# Nanobody swaps against ribosomal protein bS18

The target was small ribosomal subunit protein bS18 from Katanobacteria.

Target sequence: MAKKQKRKQPSQKTQNAALRTTCWFCDHDVTPDYKDPKTLGYFLTPRGRVLPRHITSVCASCQRGLAVQIKRARQLALIR

Starting nanobody, numbered sequentially along the chain: EVQLVESGGGLVQAGGSLRLSCVASGIISSYAIMAWYRQPPGNERDWVATIFDDKPHYADSVKGRFTVSRDNAKNTLYLQMNSLEPEDTATYYCWDNGNRIWGQGTLVTVSS

Co-folded model of the target and the binder:
Amino acid sequence: MAKKQKRKQPSQKTQNAALRTTCWFCDHDVTPDYKDPKTLGYFLTPRGRVLPRHITSVCASCQRGLAVQIKRARQLALIR
Amino acid sequence: EVQLVESGGGLVQAGGSLRLSCVASGIISSYAIMAWYRQPPGNERDWVATIFDDKPHYADSVKGRFTVSRDNAKNTLYLQMNSLEPEDTATYYCWDNGNRIWGQGTLVTVSS
């Protein structure tokens, strides 16, 4: 069985909602959060660089939030 | 404990094909990003391919020649490598982004 073939609901993001609906954060109703470095790490390369949107399908709004929270986590030494 | 074991490497002539396997022991997260990296002799590990939410992505140098796929029933990640070139010579590593662990690697040597 396909494990992820239907949408729970349309994304409320602007143009990304129309073009892509598989943003992990929107699909799981999760916001990027520096206090959860495990989840932030899902979107980092092994060397710690943020994965680009064309790989992760993260919408533009969530990508900006992700970048902010990763920066904060680094400032607090929660991730590299 | 989750472990990754790569297999399928070996010596192959240029233009040939190999299929690599990466078997995961234990439970892989349902949203795990898994990837193949390779380390040419004397160089850093380079990204080769990623599978995220069953959607494959490739480095430009391998597009059209390599195919990544996953068999969730067997907890196995595959890399089909076609039209191999000497520049593809490297140790190939499986990476599980969810647990942030590497496999031990499997050596691929492509001779001219």
């Amino acid at each position: 069985m396909a494990k992820k073939q239907k949408r729970k609901q349309p994304s409320q993001k602007t143009q990304n909602a129309a073009l892509r609906t598989t943003c992990w954060f929107c699909d799981h109703d999760v916001t990027p959060d520096y206090k959860d470095p495990k989840t932030l790490g899902y979107f980092l390369t092994p060397r710690g660089r943020v994965l680009p949107r064309h790989i992760t399908s993260v919408c533009a709004s969530c990508q900006r939030g992700l970048a902010v929270q990763i920066k904060r986590a680094r400032q607090l030494a929660l991730i590299r | 404990e989750v472990q990754l074991v790569e297999s399928g490497g070996g010596l192959v002539q240029a233009g040939g094909s190999l299929r690599l396997s990466c078997v995961a022991s234990g439970i892989i997260s349902s949203y795990a990003i898994m990837a193949w990296y390779r380390q040419p002799p004397g160089n850093e590990r380079d990204w080769v391919a990623t599978i995220f939410d069953d959607k494959p992505h490739y480095a430009d140098s391998v597009k059209g020649r390599f195919t990544v796929s996953r068999d969730n029933a067997k907890n196995t990640l595959y890399l089909q490598m076609n039209s191999l070139e000497p520049e593809d010579t490297a140790t190939y590593y499986c990476w599980d982004n969810g647990n942030r662990i590497w496999g031990q690697g499997t050596l691929v040597t492509v001779s001219s």

All structures and binding outcomes here are computer predictions, and none was measured.

## Positions across the CDRs

Step 1 made W95N/R100I in the binder's CDR3, a pair expected to reduce affinity relative to the starting design, which remained the baseline. The swaps exchanged a large aromatic ring for a small amide and a positive charge for a branched hydrocarbon. Neither design could be placed reliably on the target, so contacts did not explain the loss, and neither swap could be singled out.

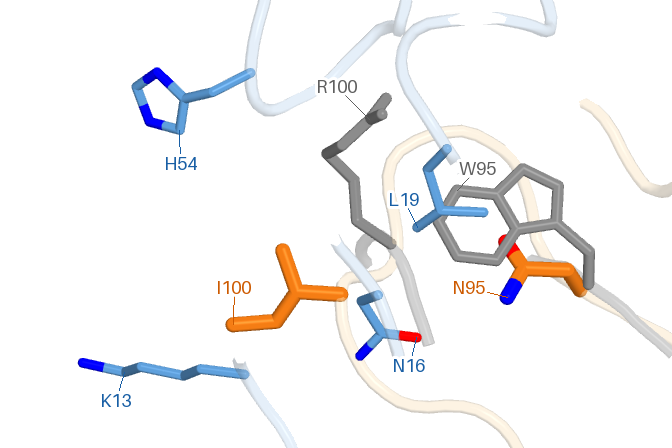
W95N/R100I near target K13, N16, L19 and H54, with the old binder laid onto the new pose; old side chains are gray, new ones orange and target residues blue. Here and below, any dashes link polar atoms that lie close in one sampled model; only those that persist from model to model count as bonds in the text.

In step 2, G98S in CDR3 left predicted affinity essentially unchanged. Serine added a small polar side chain where glycine had none, but the binder's position stayed uncertain, and the swap was not kept.

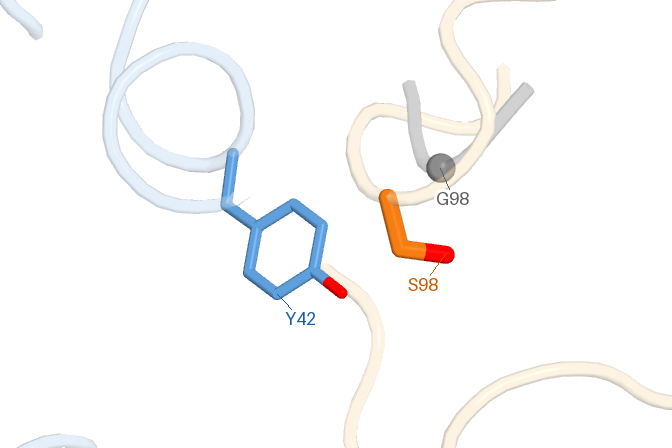
G98S beside target Y42.

Step 3 combined F52W in CDR2 with R100G in CDR3 and was expected to weaken binding. One swap enlarged an aromatic ring while the other removed a long, charged side chain. With no dependable binding mode before or after, the cause remained open, and both were dropped.

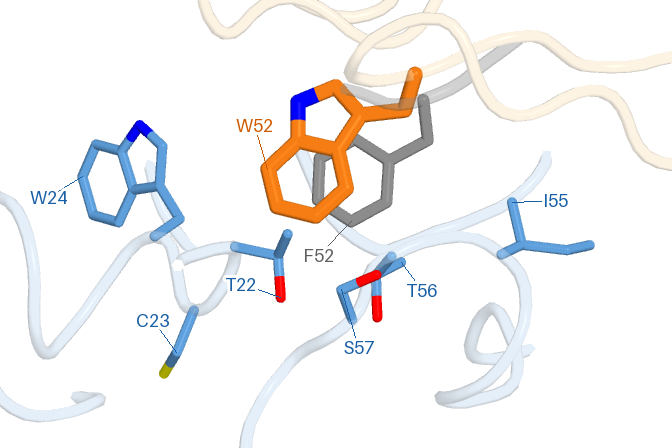
F52W near target T22, W24, I55 and T56, with the old binder laid onto the new pose.

R100T, tested alone in step 4, also lowered the expected affinity and was discarded. The placement was again too uncertain to give contacts. This step did isolate binder position 100, however, suggesting that arginine's length or charge supplied something that threonine could not.

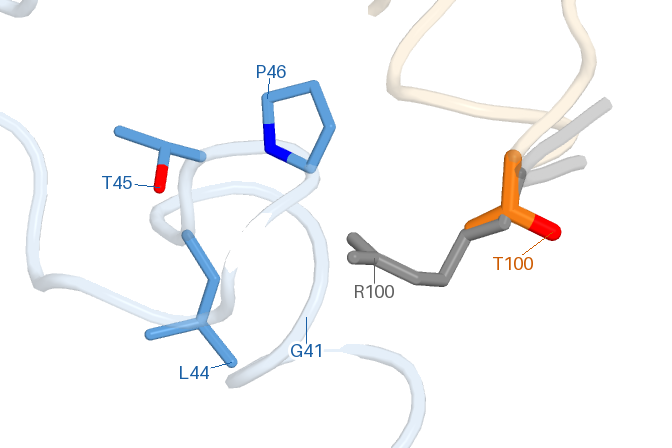
R100T with target G41, L44, T45 and P46.

Step 5 introduced Y31H/I33F in CDR1, with no appreciable change in expected affinity. A smaller, more polar ring at 31 and a bulkier hydrophobic group at 33 still left the binder without a well-defined site. The baseline stood.

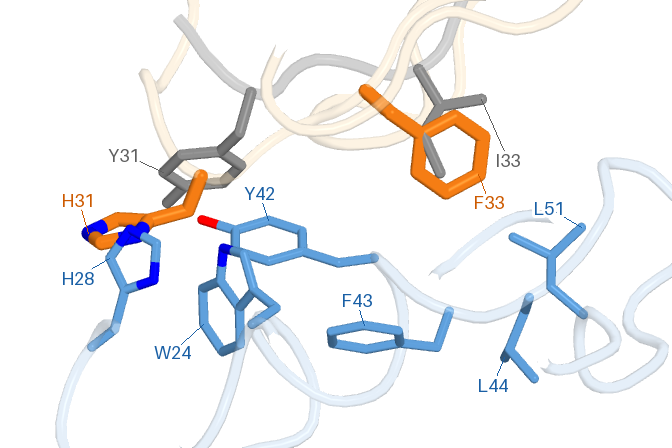
Y31H/I33F with target W24, Y42, F43 and L51.

For step 6, the CDR2 swap D53N was predicted to bind about as well as the baseline. It removed a negative charge while preserving the side chain's shape. Whereas D53 had no reliable placement, N53 grazed target T22, a contact apparently too marginal to matter, and the swap was not adopted.

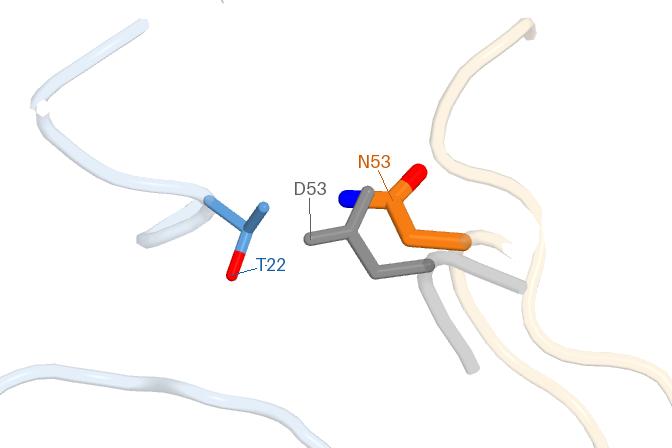
D53N near target T22, with the old binder laid onto the new pose.

Step 7 tested Y31H by itself, and expected affinity again held level. The complex remained poorly defined with either ring in CDR1, so the result said little about what this position would need in a settled interface. Tyrosine was retained.

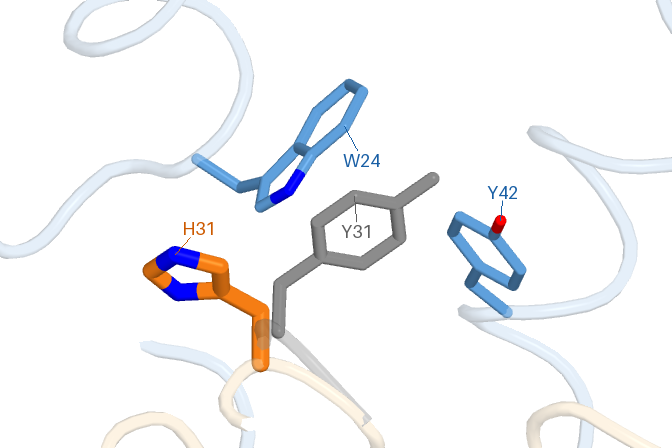
Y31H with target W24 and Y42.

## CDR1 and its neighbours

Step 8 paired A32F in CDR1 with G98S in CDR3 and was expected to enhance affinity greatly. Where the baseline had lacked a settled position, binder F32 now lay against target W24 and binder S98 against target Y42, both in helical parts of the target. Because G98S alone had been neutral, the phenylalanine probably drove the gain, offering the tryptophan a broad nonpolar face that alanine lacked. A32F was not tested alone, so a supporting role for serine remained possible. Both swaps entered the baseline.

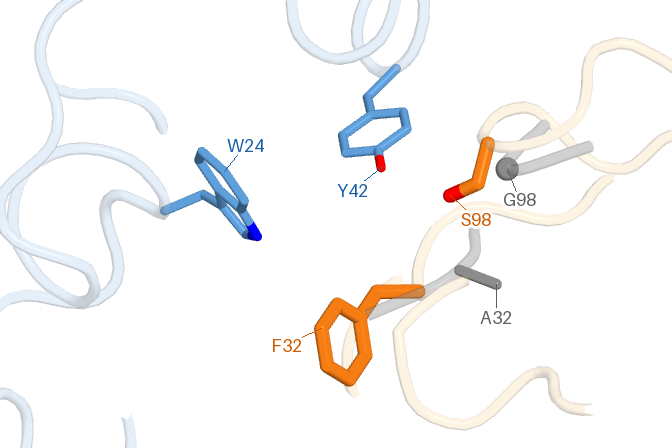
A32F/G98S with target W24 and Y42.

In step 9, I33G in CDR1 brought a further large rise in predicted affinity. Binder I33 had rested on target L51, and glycine made no lasting contact in its place. Elsewhere, however, binder F52 gained contact with target L51 and I55, and binder Y31 with target W24. Removing the branched side chain may have made room, or loosened the loop, so that the nearby aromatic rings could seat themselves. The baseline became A32F/I33G/G98S.

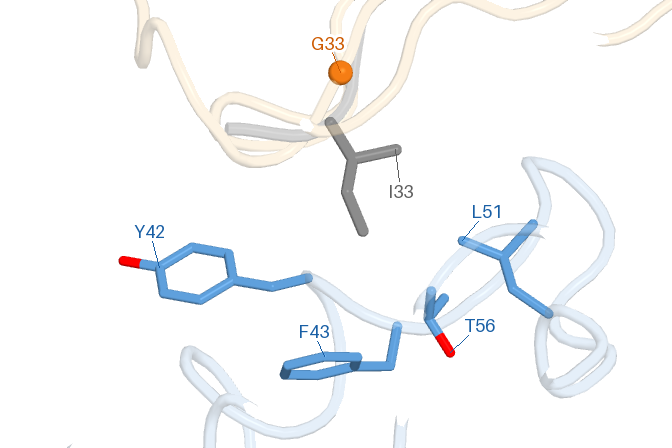
I33G with target Y42, F43, L51 and T56.

Step 10, F32K in CDR1, was expected to reduce affinity sharply. In the baseline, binder F32 nestled against target W24, Y42 and F43. Lysine still reached W24 and Y42 but lost F43, and a new hydrogen bond from binder H57 to the backbone of target H54 did not compensate. A flexible, charged chain was probably a poor substitute for a flat, nonpolar ring in this aromatic cluster. The swap was rejected.

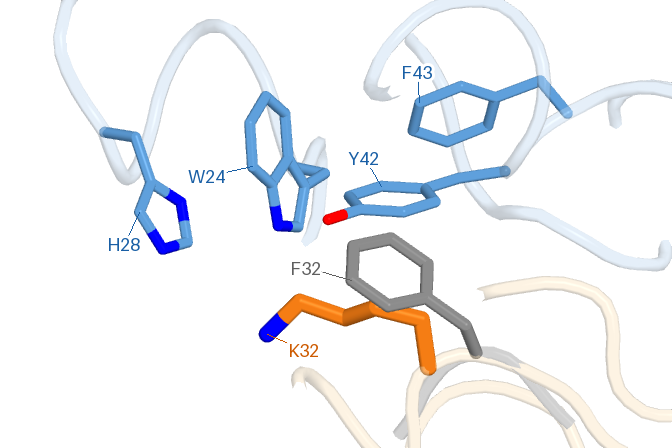
F32K with target W24, H28, Y42 and F43.

A large drop in expected affinity followed T50P in CDR2 at step 11. Threonine and proline each only brushed target I55, and binder H57 again gained a hydrogen bond to the backbone of target H54, so the contacts did not account for the loss. Proline restricts the backbone and lacks an amide hydrogen, which may have distorted the strand supporting binder F52. T50 stayed.

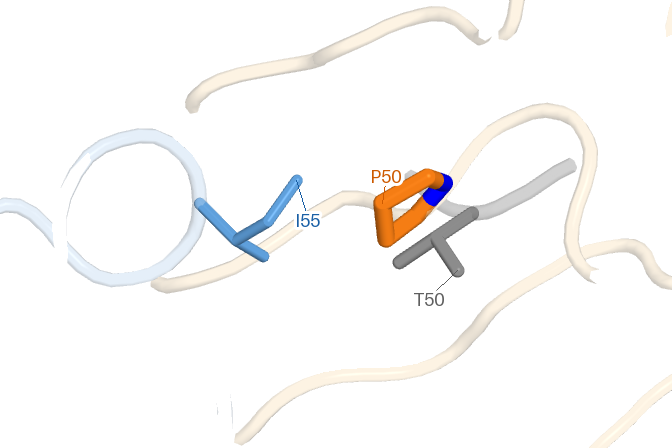
T50P beside target I55.

## CDR3 and the target backbone

Step 12 joined F32Y in CDR1 to R100M in CDR3, and the pair was expected to reduce affinity severely. Binder Y32 kept contact with target W24 and Y42 but not F43. Binder R100 had lain against target G41 and hydrogen-bonded to the backbone of G41, L44 and T45, whereas methionine held no stable contact.

New hydrogen bonds from binder H57 to the backbone of target H54 and I55, and contact between binder N97 and target Y42, did not offset the changes. Either the added hydroxyl or the missing guanidinium group could have been costly, and their shares could not be separated. Neither swap was kept.

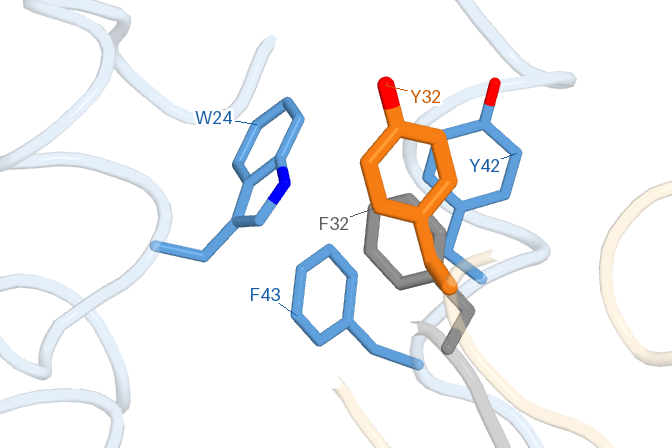
F32Y with target W24, Y42 and F43.

R100Y in CDR3, at step 13, lowered predicted affinity and was set aside. Tyrosine preserved both the close contact with target G41 and the hydrogen bond to its backbone, but lost the bonds to L44 and T45. Arginine can donate hydrogen bonds in several directions, which likely suited the backbone carbonyls where the target's helix gives way to a loop. That reading also fitted the earlier losses in designs carrying isoleucine, glycine, threonine or methionine here.

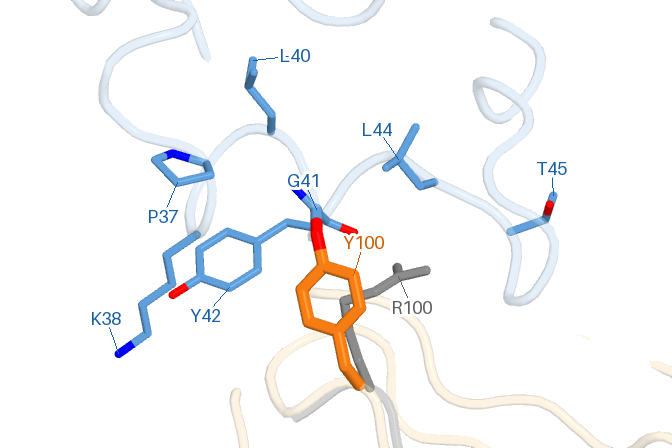
R100Y with target G41, Y42, L44 and T45.

Step 14 made N97M in CDR3, which was expected to reduce affinity. Binder N97 had hydrogen-bonded to the backbone of target Y42, while methionine instead leaned on target L51. Binder F52 lost its own contact with L51, although binder R100 gained a hydrogen bond to the backbone of target P46. Methionine thus appeared to give up a polar anchor only to compete for a surface that was already covered. Asparagine was retained.

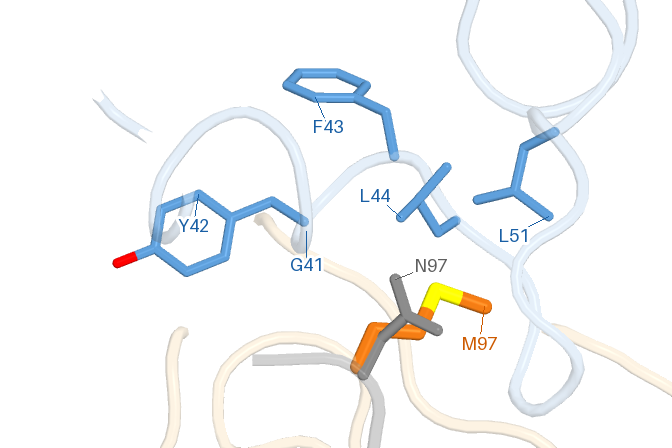
N97M with target Y42, F43, L44 and L51.

## CDR1 and the target's aromatic patch

In step 15, expected affinity fell with the CDR1 swap Y31I. Tyrosine had sat against target W24, which isoleucine scarcely reached, and the salt bridge between binder framework residue E44 and target R47 also disappeared. A flat ring probably covered the tryptophan better than a short, branched chain, and the distant loss hinted at a shift of the whole binder. The earlier neutral result with histidine, another ring, came before the binder had a settled position. The baseline was unchanged.

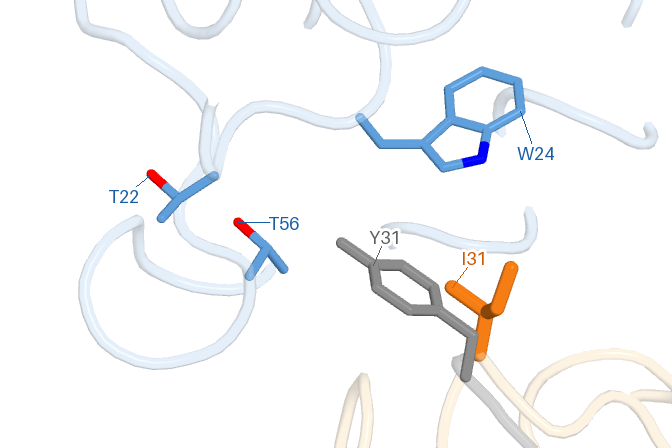
Y31I with target T22, W24 and T56.

Step 16, F32S in CDR1, was expected to cut affinity steeply and was not carried forward. The binder's contacts from this position to target W24, Y42 and F43 all vanished, presumably because serine was too short and polar to span them. Together with the results for alanine and lysine, this pointed to a need for a large, nonpolar ring.

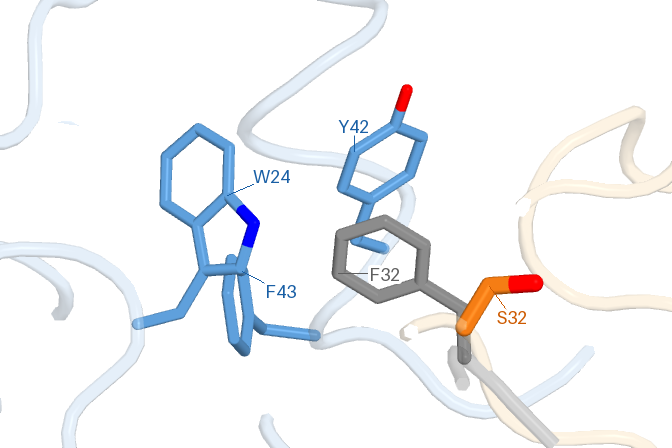
F32S with target W24, Y42 and F43.

## The interface as a whole

The best design was the baseline from step 9, A32F/I33G/G98S. It was expected to bind far more strongly than the starting nanobody, and its interface was modelled with confidence.

Final sequence: EVQLVESGGGLVQAGGSLRLSCVASGIISSYFGMAWYRQPPGNERDWVATIFDDKPHYADSVKGRFTVSRDNAKNTLYLQMNSLEPEDTATYYCWDNSNRIWGQGTLVTVSS

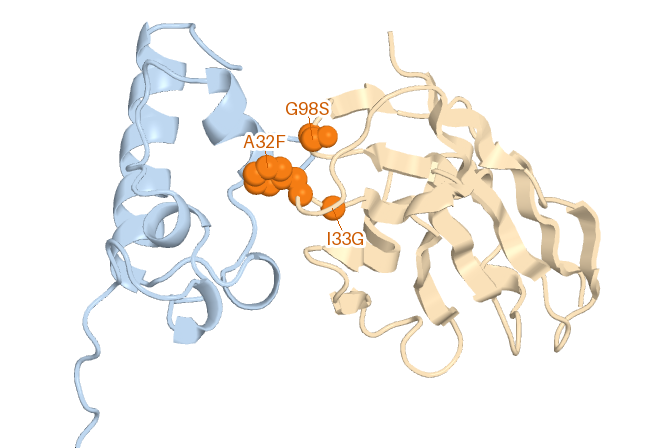
The final complex, with the target pale blue, the binder pale orange and the side chains that differ from the start shown as orange spheres.

The predictions favored aromatic cover for the target's hydrophobic surface. Binder F32 met target W24, Y42 and F43, with binder Y31 also on W24 and binder S98 on Y42. Glycine at binder position 33 appeared to leave room for F52, which lay across target F43, L51, I55 and T56, while binder H57 adjoined I55.

Along the target's exposed backbone, the predictions favored hydrogen-bond donors: arginine at binder position 100 for target G41, L44 and T45, and asparagine at 97 for target Y42. Binder Y37, W95 and W102 surrounded target P46, and binder E44 paired with target R47, although none of these binder residues was varied alone.

The changes to avoid, on these predictions, were a small or charged residue at binder position 32, a return to isoleucine at 33, isoleucine at 31, proline at 50, methionine at 97, and loss of the arginine at 100.